The binder covered a surface of β-strands and adjoining loops on a carboxypeptidase regulatory-like domain-containing protein from Bacteroidota. This surface offered exposed hydrophobic side chains, several charged groups, and backbone available for hydrogen bonding. The binder was a nanobody of 122 residues.

The target sequence, possibly one domain of the full protein, was: MKNMKMTVLALGVMTAGLFAFKGLETGSIKGTVTPADGAVKAWALSATDTLKADIMNGAFEIVNVKPGDYRLIIEAKAPYKSTAKDGVSVKDAQPTDVGEIKLDQ

The starting nanobody was: QWQLVESGGGLVQAGGSLRLSCTASGFTVSKVLMGWYRQTAGNEREWVAFIFPLGLLDYADSVKGRFTISRDNAKNTVYLQMNSLKPEDTAVYYCAALDEGYGSSGRVKTYWGQGTPVTVSS

The two are predicted to dock like this:
């Protein structure tokens, strides 16, 4: 890992591993769905990572999202059609708000 | 215990077709986000196609229009139909089951098959 170096003193009273890693800051992806009962789940997909959140009263927040670019999938239930939003960029610990997603039939 | 067994890989000439199969046990494929990933030498596994519990299909841009994911619930099996194959599609293909777990939000746990190699020759 180029962006972090750890020096462990082999002979000292060094507590290896306890100090070394600051947790990667994770953010979230949040938004709303209209109508509020039209979808069941939100998914965030990257090339290598998948996260989800239940949609409750039309609101969702996908937590523990590492920085990166995601495809957001709203899994709708009949009669509504599922939808996708590309280019959802998560940069740090701040929430990324995608706003209101209006479902079609 | 969740298990996935892939089959259908092999050697095919460019422009050809293959159909991959993934038979699941320990869970019902229609209730789980199922997918196919692929891995080329020296790279991480990458998403190729998903079929969602409610039937939504999604594809990586590189395979759209050429690959089709489907499932047969009676056989508890997911398929990847690969048409118009290119040498760039050469990879080990993995079936995946993405277990949501019990939490209402967060990262899913992925279960993998053993992989099935696909080689597309010029």
């Amino acid at each position: 890992m180029k962006n972090m170096k750890m020096t462990v003193l082999a002979l000292g009273v060094m507590t290896a591993g306890l100090f070394a890693f600051k947790g990667l800051e994770t953010g979230s992806i949040k938004g709303t769905v209209t109508p509020a009962d039209g979808a069941v789940k939100a998914w965030a997909l990257s090339a290598t990572d998948t996260l989800k959140a239940d949609i409750m009263n039309g609101a969702f927040e996908i937590v523990n999202v590492k920085p990166g670019d995601y495809r957001l999938i709203i899994e709708a239930k009949a009669p509504y059609k599922s939808t996708a939003k590309d280019g959802v960029s998560v940069k740090d610990a701040q929430p990324t708000d995608v706003g209101e997603i209006k479902l079609d039939q | 215990q969740w298990q996935l067994v892939e089959s259908g890989g092999g050697l095919v000439q460019a422009g050809g077709s293959l159909r991959l199969s993934c038979t699941a046990s320990g869970f019902t494929v229609s209730k789980v986000l199922m997918g196919w990933y692929r891995q080329t030498a020296g790279n991480e596994r990458e998403w190729v196609a998903f079929i969602f519990p409610l039937g939504l299909l999604d594809y990586a841009d590189s395979v759209k229009g050429r690959f089709t994911i489907s499932r047969d619930n009676a056989k508890n099996t997911v398929y990847l139909q690969m048409n118009s194959l290119k040498p760039e599609d050469t990879a080990v293909y993995y079936c995946a089951a993405l277990d949501e777990g019990y939490g209402s939000s967060g990262r899913v746990k992925t279960y993998w098959g053993q992989g099935t190699p696909v080689t597309v020759s010029s």

Numbering ran sequentially along each chain and followed no antibody scheme. At the outset, the nanobody's third binding loop, CDR3, lay along a target strand, with Ser104, Gly106 and Val108 pairing backbone to backbone with target Asp54, Lys52 and Thr50, respectively. CDR1 and CDR2 covered a patch that included target Trp43, Leu45 and Ile73, while the framework met the target loop at Ala47 and Thr48.

Each candidate carried one or two swaps and was compared with the current lead, initially the starting design. All effects described here were calculated at the interfaces of predicted structures, and none was measured.

The first candidate changed glycine 103 to aspartate and arginine 107 to phenylalanine, both in CDR3. The Gly103 backbone had hydrogen-bonded to target Lys52, while Arg107 had touched target Leu51, formed a salt bridge with Asp49 and bonded to the Asn64 backbone. Predicted affinity fell sharply. Asp103 found no stable partner, Phe107 kept only target Leu51, and the nanobody shifted, losing its backbone pairing with target Asp54. Disturbed strand pairing was a plausible cause, though neither swap could be blamed individually.

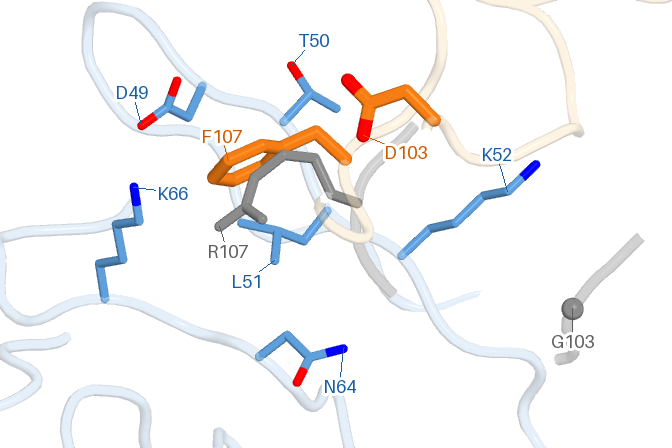
Glycine 103 to aspartate and arginine 107 to phenylalanine near target Asp49, Leu51 and Lys52, with old side chains gray, new ones orange and target residues blue. These views use one predicted model apiece and draw its polar contacts as dashes; the text counts only contacts that most of the models share.

In CDR2, a candidate changed leucine 57 to threonine, at a position with no consistent target contact. Predicted binding was essentially unchanged. Threonine also stayed clear of the target, which probably explained the tolerance, although binder Val108 lost its contact with target Lys52. The swap was not kept.

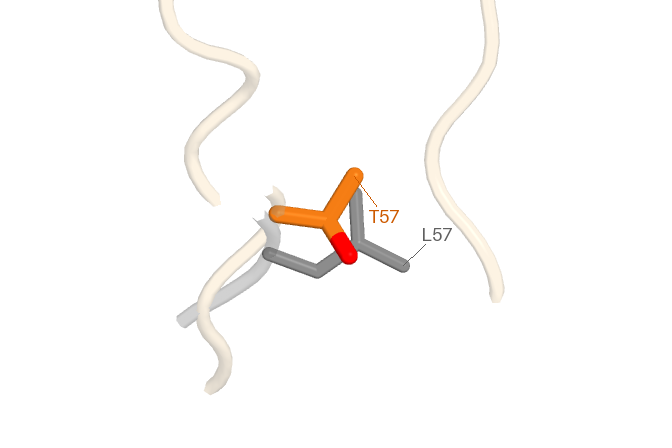
Leucine 57 to threonine, with no target residue near enough to be drawn.

Serine 104 to tyrosine was paired with serine 105 to glycine. Ser104 had bonded to and rested against target Asp54, and Ser105 had sat on target Ala53 while hydrogen-bonding to the backbones of Glu61 and Val63. The calculation disfavored the pair. Tyr104 only grazed target Asn64, and Gly105 bonded to that residue through its backbone. With the original contacts of both serines gone, this part of CDR3 had apparently lost its anchorage.

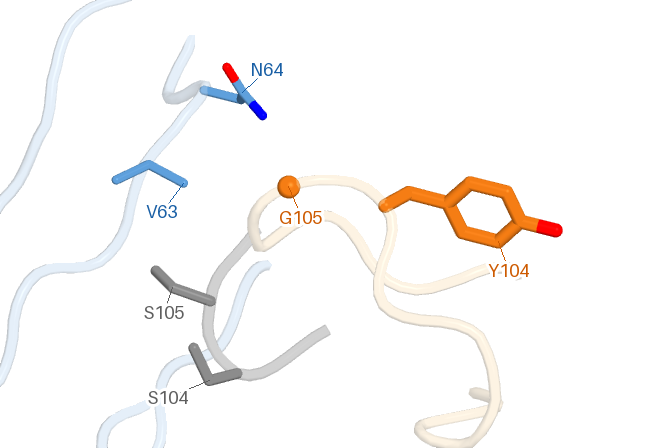
Serine 104 to tyrosine and serine 105 to glycine near target Val63 and Asn64, with the old binder superimposed on the new pose.

Another candidate combined proline 53 to glycine in CDR2 with valine 108 to alanine in CDR3. Pro53 had only brushed target Glu75, whereas Val108 had lain against target Thr50 and Lys52. The result was a predicted loss. Gly53 remained marginal, and Ala108 kept the backbone bond to target Thr50 but lost both packing contacts. The smaller side chain may have covered the strand less well, although added flexibility in CDR2 could also have contributed.

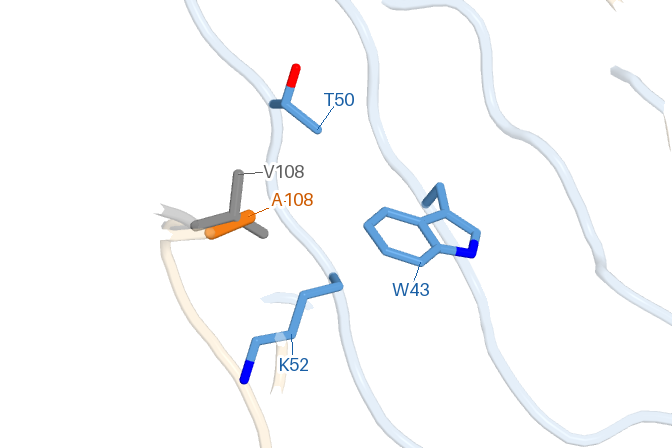
Valine 108 to alanine beside target Trp43, Thr50 and Lys52.

Lysine 31 to serine in CDR1 came with arginine 107 to proline. Lys31 had no persistent partner, while Arg107, besides contacting target Asp49, Leu51 and Asn64, had sat near the positive charge of target Lys66. Predicted affinity rose, and this candidate became the current lead. Ser31 made no stable contact, and Pro107 nestled against target Leu51 and Asn64. A stiffer loop and less charge repulsion may have outweighed the lost salt bridge, but the two swaps were not tested separately.

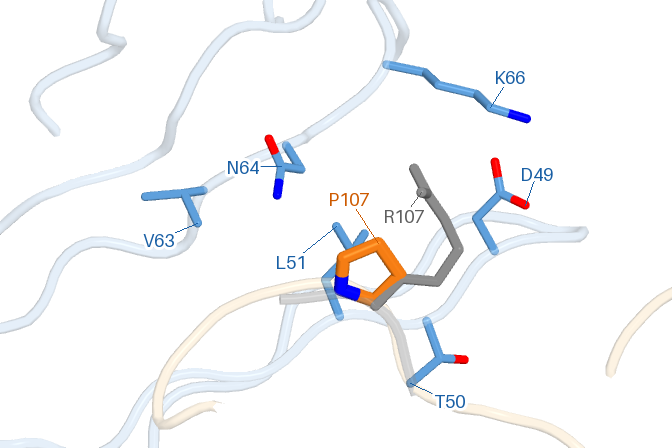
Arginine 107 to proline among target Asp49, Leu51, Asn64 and Lys66.

On this background, leucine 56 to tyrosine was combined with serine 105 to threonine. Leu56, in CDR2, had touched target Ser82, and Ser105 had engaged target Ala53, Glu61 and Val63. Predicted affinity stayed about level, and neither swap was carried forward. Tyr56 additionally reached target Ile73, while Thr105 preserved serine's interactions and added packing against target Val63. The contacts did not explain why the extra packing brought no benefit.

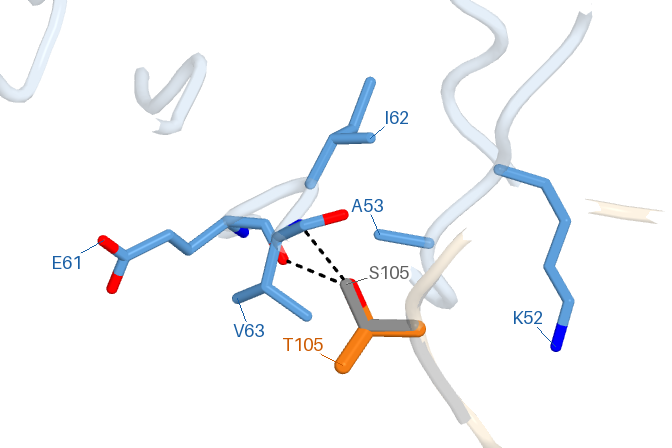
Serine 105 to threonine beside target Ala53, Glu61 and Val63.

Glutamate 100 to proline was tested alone in CDR3. Glu100 had formed a salt bridge with target Lys41 and contacted Lys52, but also lay near the negatively charged Asp54. There was no clear predicted gain or loss, so the current lead stood. Pro100 kept the packing and backbone bond to target Lys52, although binder Gly103 lost its own bond to that residue. Removing an attraction and a repulsion together may have had little net effect.

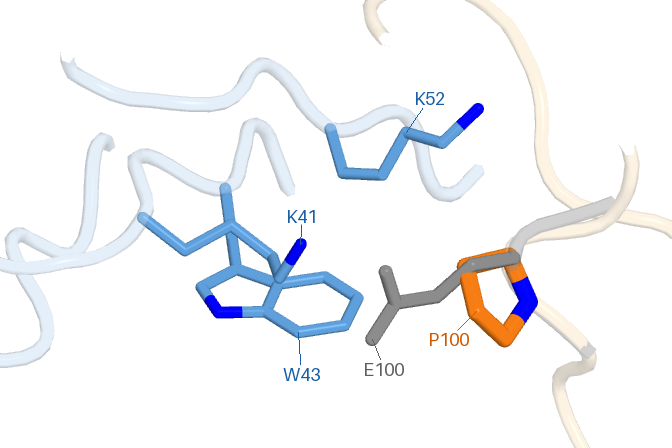
Glutamate 100 to proline near target Lys41, Trp43 and Lys52.

Serine 105 to threonine was then examined by itself, at the site formed by target Ala53, Glu61 and Val63. The calculation showed no real preference, and serine was retained. Thr105 made the same hydrogen bonds and also leaned on target Val63. Because threonine carries a hydroxyl at the same distance from the backbone, it could probably do the same job.

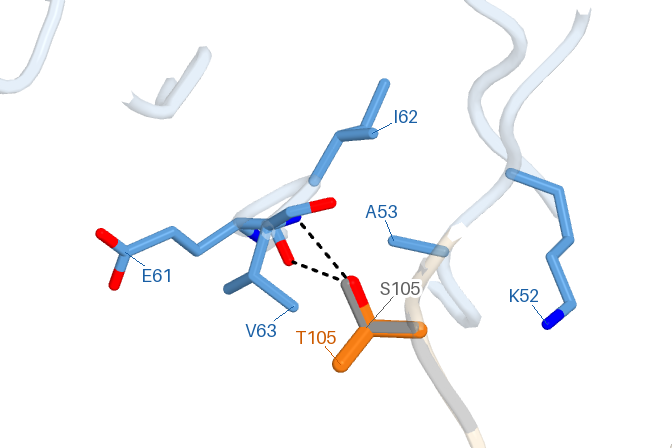
Serine 105 to threonine amid target Lys52, Ala53, Glu61, Ile62 and Val63.

The next candidate changed serine 105 to tyrosine and proline 107 to tryptophan. The serine had bonded to the target backbone at Glu61 and Val63, and the proline had rested on target Leu51 and Asn64. Predicted binding was greatly reduced. Tyr105 touched target Ala53 and Val63 without those hydrogen bonds, while Trp107 lay against target Asp49, Leu51 and Lys66. Aromatic bulk seemed a poor substitute for a well-placed hydroxyl and a constrained backbone.

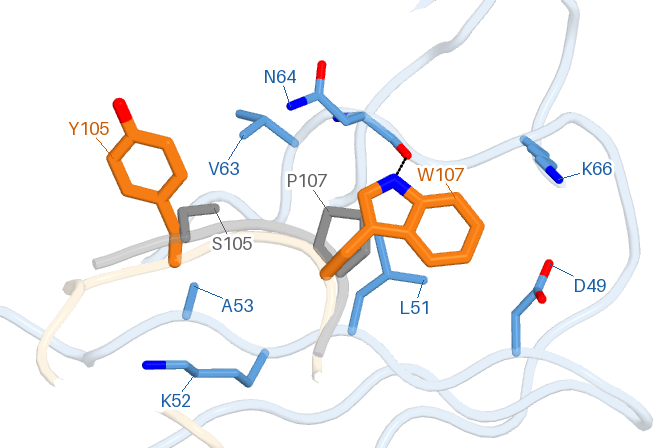
Serine 105 to tyrosine and proline 107 to tryptophan near target Asp49, Leu51, Ala53, Val63 and Lys66.

Serine 104 to tyrosine was also tried with proline 107 to valine, replacing residues that had contacted target Asp54 in the first case and Leu51 and Asn64 in the second. A large predicted loss followed. Tyr104 preserved the interactions with target Asp54, and Val107 kept target Leu51 but left Asn64. These modest changes did not account for the size of the loss, though giving up proline's rigidity may have mattered.

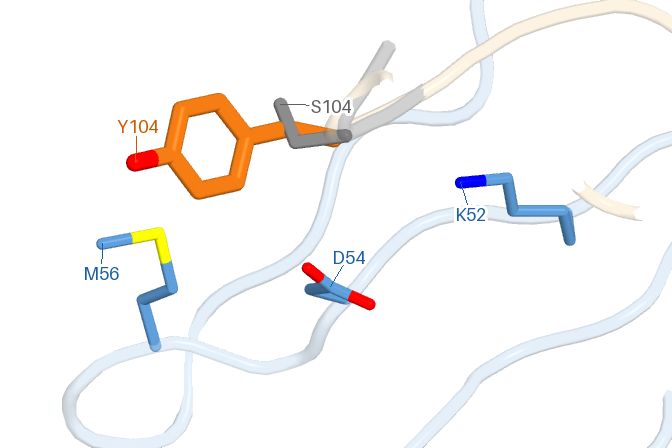
Serine 104 to tyrosine beside target Lys52, Asp54 and Met56.

Serine 104 to glycine and valine 108 to glycine altered both ends of the paired segment, where the old residues had bonded to and lain against target Asp54 and Thr50. Predicted affinity decreased. Both glycines made only glancing contact and both backbone pairings disappeared, although binder Leu98 gained contact with target Trp43. Since glycine can form such bonds in principle, the original side chains had probably helped hold the backbone in position.

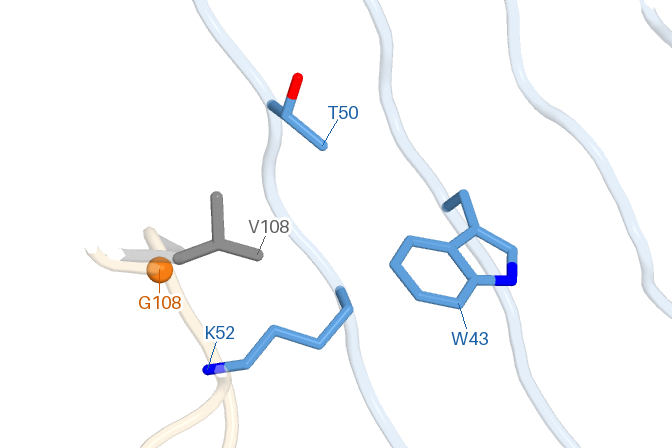
Valine 108 to glycine near target Trp43, Thr50 and Lys52.

Glutamate 100 to leucine was joined by serine 105 to aspartate. Glu100 had engaged target Lys41 and Lys52, and Ser105 the target backbone at Glu61 and Val63. This candidate was strongly disfavored by the calculation. Leu100 had no lasting contact, and Asp105 bonded instead to the backbone of target Asp54, bringing two negative charges together. Binder Asp99 took over the salt bridge to target Lys41, but binder Ser104 lost its strand pairing. Repulsion and lost anchoring probably both contributed.

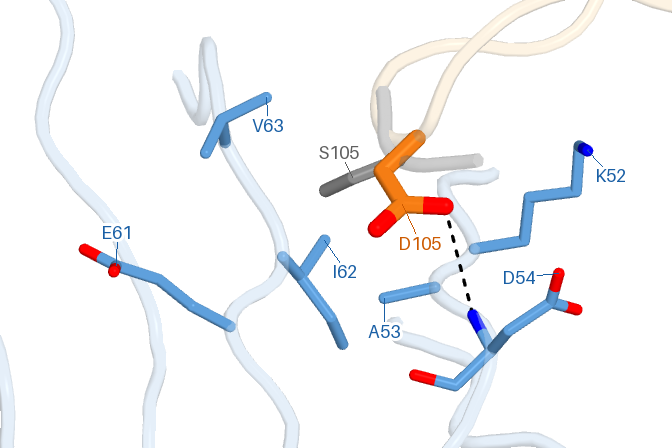
Serine 105 to aspartate among target Ala53, Asp54, Glu61 and Val63.

Serine 104 to histidine and glycine 106 to glutamate replaced the backbone partners of target Asp54 and Lys52. Predicted affinity fell steeply. Both new residues merely skimmed the target, and the bonds from binder Val108 to target Thr50 and from binder Ser105 to target Glu61 were also lost. The segment appeared to have peeled off the strand, perhaps because the larger side chains did not fit.

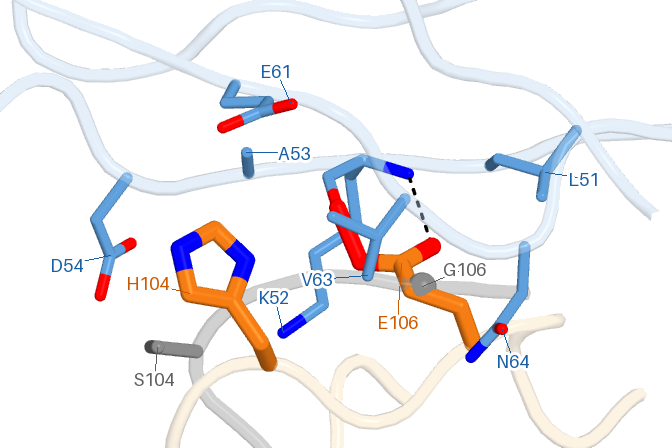
Serine 104 to histidine and glycine 106 to glutamate near target Leu51, Lys52, Ala53 and Asp54.

Glycine 106 to tryptophan, made alone, changed the residue paired with target Lys52. The predicted loss was large. Trp106 could not be placed reliably, so no new contacts could be assigned. Glycine has only a hydrogen for a side chain and permits unusual backbone angles, and either property may have been needed for close approach to the strand.

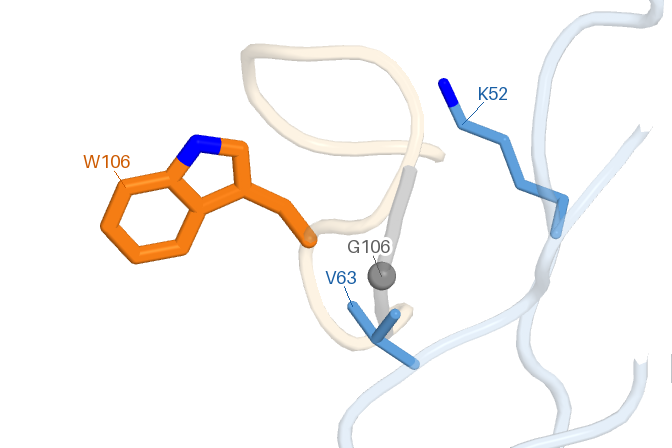
Glycine 106 to tryptophan with target Lys52 and Val63.

Aspartate 58 to isoleucine in CDR2 accompanied threonine 110 to isoleucine in CDR3. Asp58 had formed a salt bridge with target Arg71, while Thr110 had no regular partner. Predicted binding was about the same, and the pair was set aside. Ile58 settled against target Ile73, Ile110 remained unengaged, and framework Glu46 gained contact with target Ala47. The new packing may have roughly compensated for the salt bridge.

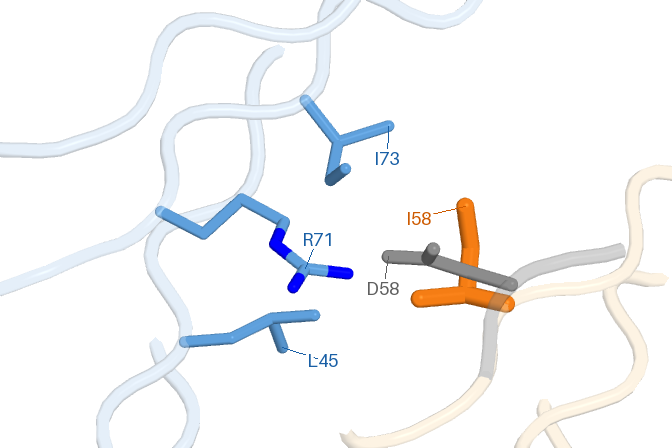
Aspartate 58 to isoleucine beside target Leu45, Arg71 and Ile73.

Leucine 33 to phenylalanine in CDR1 was combined with glycine 106 to phenylalanine. Leu33 had lain against target Trp43, and Gly106 had paired with target Lys52. Predicted affinity decreased greatly. The model gave no dependable position for either ring. The result was consistent with poor tolerance of bulk at binder position 106, but left the effect of Phe33 unresolved.

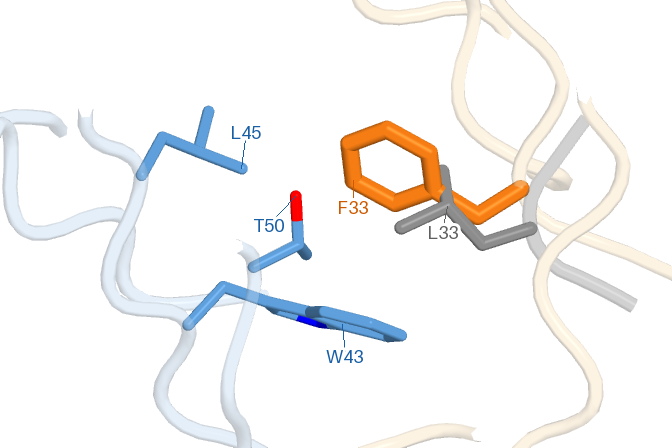
Leucine 33 to phenylalanine with target Trp43, Leu45 and Thr50.

Aspartate 58 to threonine was paired with glutamate 100 to proline, replacing the salt-bridge partners of target Arg71 and Lys41. The calculation favored this candidate, which became the current lead. Thr58 hydrogen-bonded to target Arg71, and Pro100 maintained the contacts with target Lys52. In the framework, Trp47 gained packing against target Leu45 and Arg71, as did Glu46 against target Ala47. Because Pro100 alone had been neutral, the gain probably depended on Thr58, alone or with the proline, perhaps through closer seating of the framework.

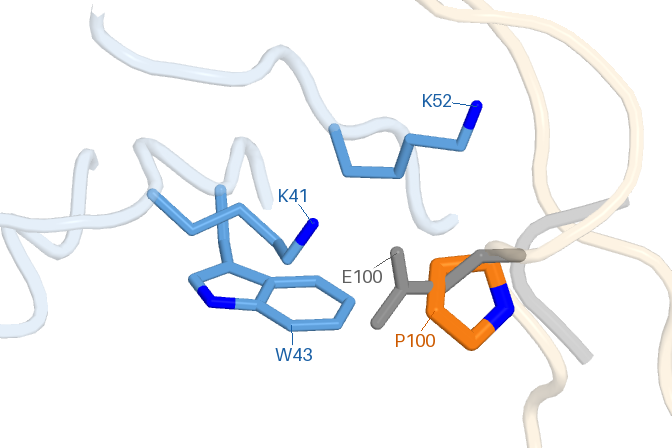
Glutamate 100 to proline beside target Lys41, Trp43 and Lys52.

Leucine 56 to tyrosine was then made alone, where leucine had touched only target Ser82. Predicted binding was improved, and the swap was adopted into the current lead. Tyr56 spanned target Ile73 and Ser82, suggesting that the larger ring covered more of the hydrophobic patch. The same contacts had brought no gain alongside Thr105 in the earlier background, so the benefit seemed to depend on the surrounding sequence.

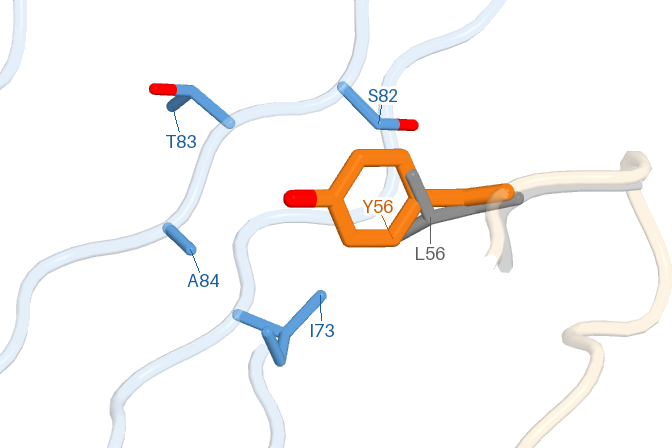
Leucine 56 to tyrosine near target Ile73, Ser82, Thr83 and Ala84.

Glycine 106 to tryptophan was repeated on this background, where glycine still paired with target Lys52. Predicted affinity fell, and the swap was rejected. Trp106 lost the backbone bond and scarcely reached target Lys52. Binder Ser105 also came away from target Ala53, and binder Leu54 from target Glu75, suggesting that accommodating the ring disturbed the interface as far away as CDR2.

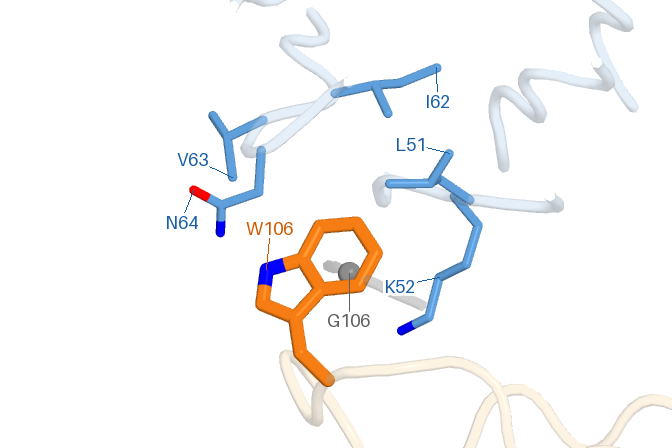
Glycine 106 to tryptophan near target Leu51, Lys52 and Val63, with the old binder superimposed on the new pose.

The best design overall carried five swaps: lysine 31 to serine, leucine 56 to tyrosine, aspartate 58 to threonine, glutamate 100 to proline and arginine 107 to proline. It showed a large predicted gain over the start, and its interface was modelled with confidence.

Its sequence was: QWQLVESGGGLVQAGGSLRLSCTASGFTVSSVLMGWYRQTAGNEREWVAFIFPLGYLTYADSVKGRFTISRDNAKNTVYLQMNSLKPEDTAVYYCAALDPGYGSSGPVKTYWGQGTPVTVSS

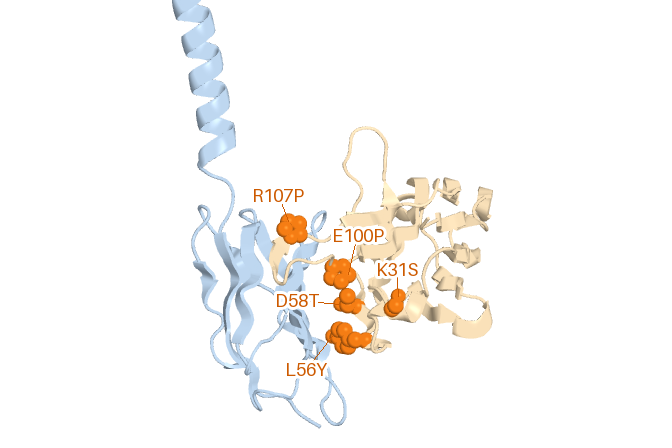
The whole final complex, with the target pale blue, the binder pale orange and side chains that differ from the start shown as orange spheres.

Taken together, the predictions favored a binder whose CDR3 stayed paired with the target strand from Thr50 to Asp54. In the binder, this meant serine at 104, a small hydroxyl side chain (serine or threonine) at 105, glycine at 106 and valine at 108. Proline suited position 107, against target Leu51 and Asn64, and was accommodated at 100, against target Lys52. The evidence for Gly106 was especially direct, whereas the preferences at 104, 107 and 108 rested on paired swaps.

Elsewhere, the favored design covered target Trp43, Leu45 and Ile73 with the hydrophobic and aromatic side chains of Leu33, Trp47, Phe50, Phe52 and Tyr56, of which only the last was tested in isolation. It met target Arg71 with polar groups from binder Thr58, Asp61 and the Tyr59 backbone, and none of the starting salt bridges proved indispensable. The calculations argued against large side chains at binder position 106, and against combinations that put aromatic bulk at 104, 105 or 107, introduced negative charge at 103, 105 or 106, or trimmed away the side chains at 104, 105 or 108.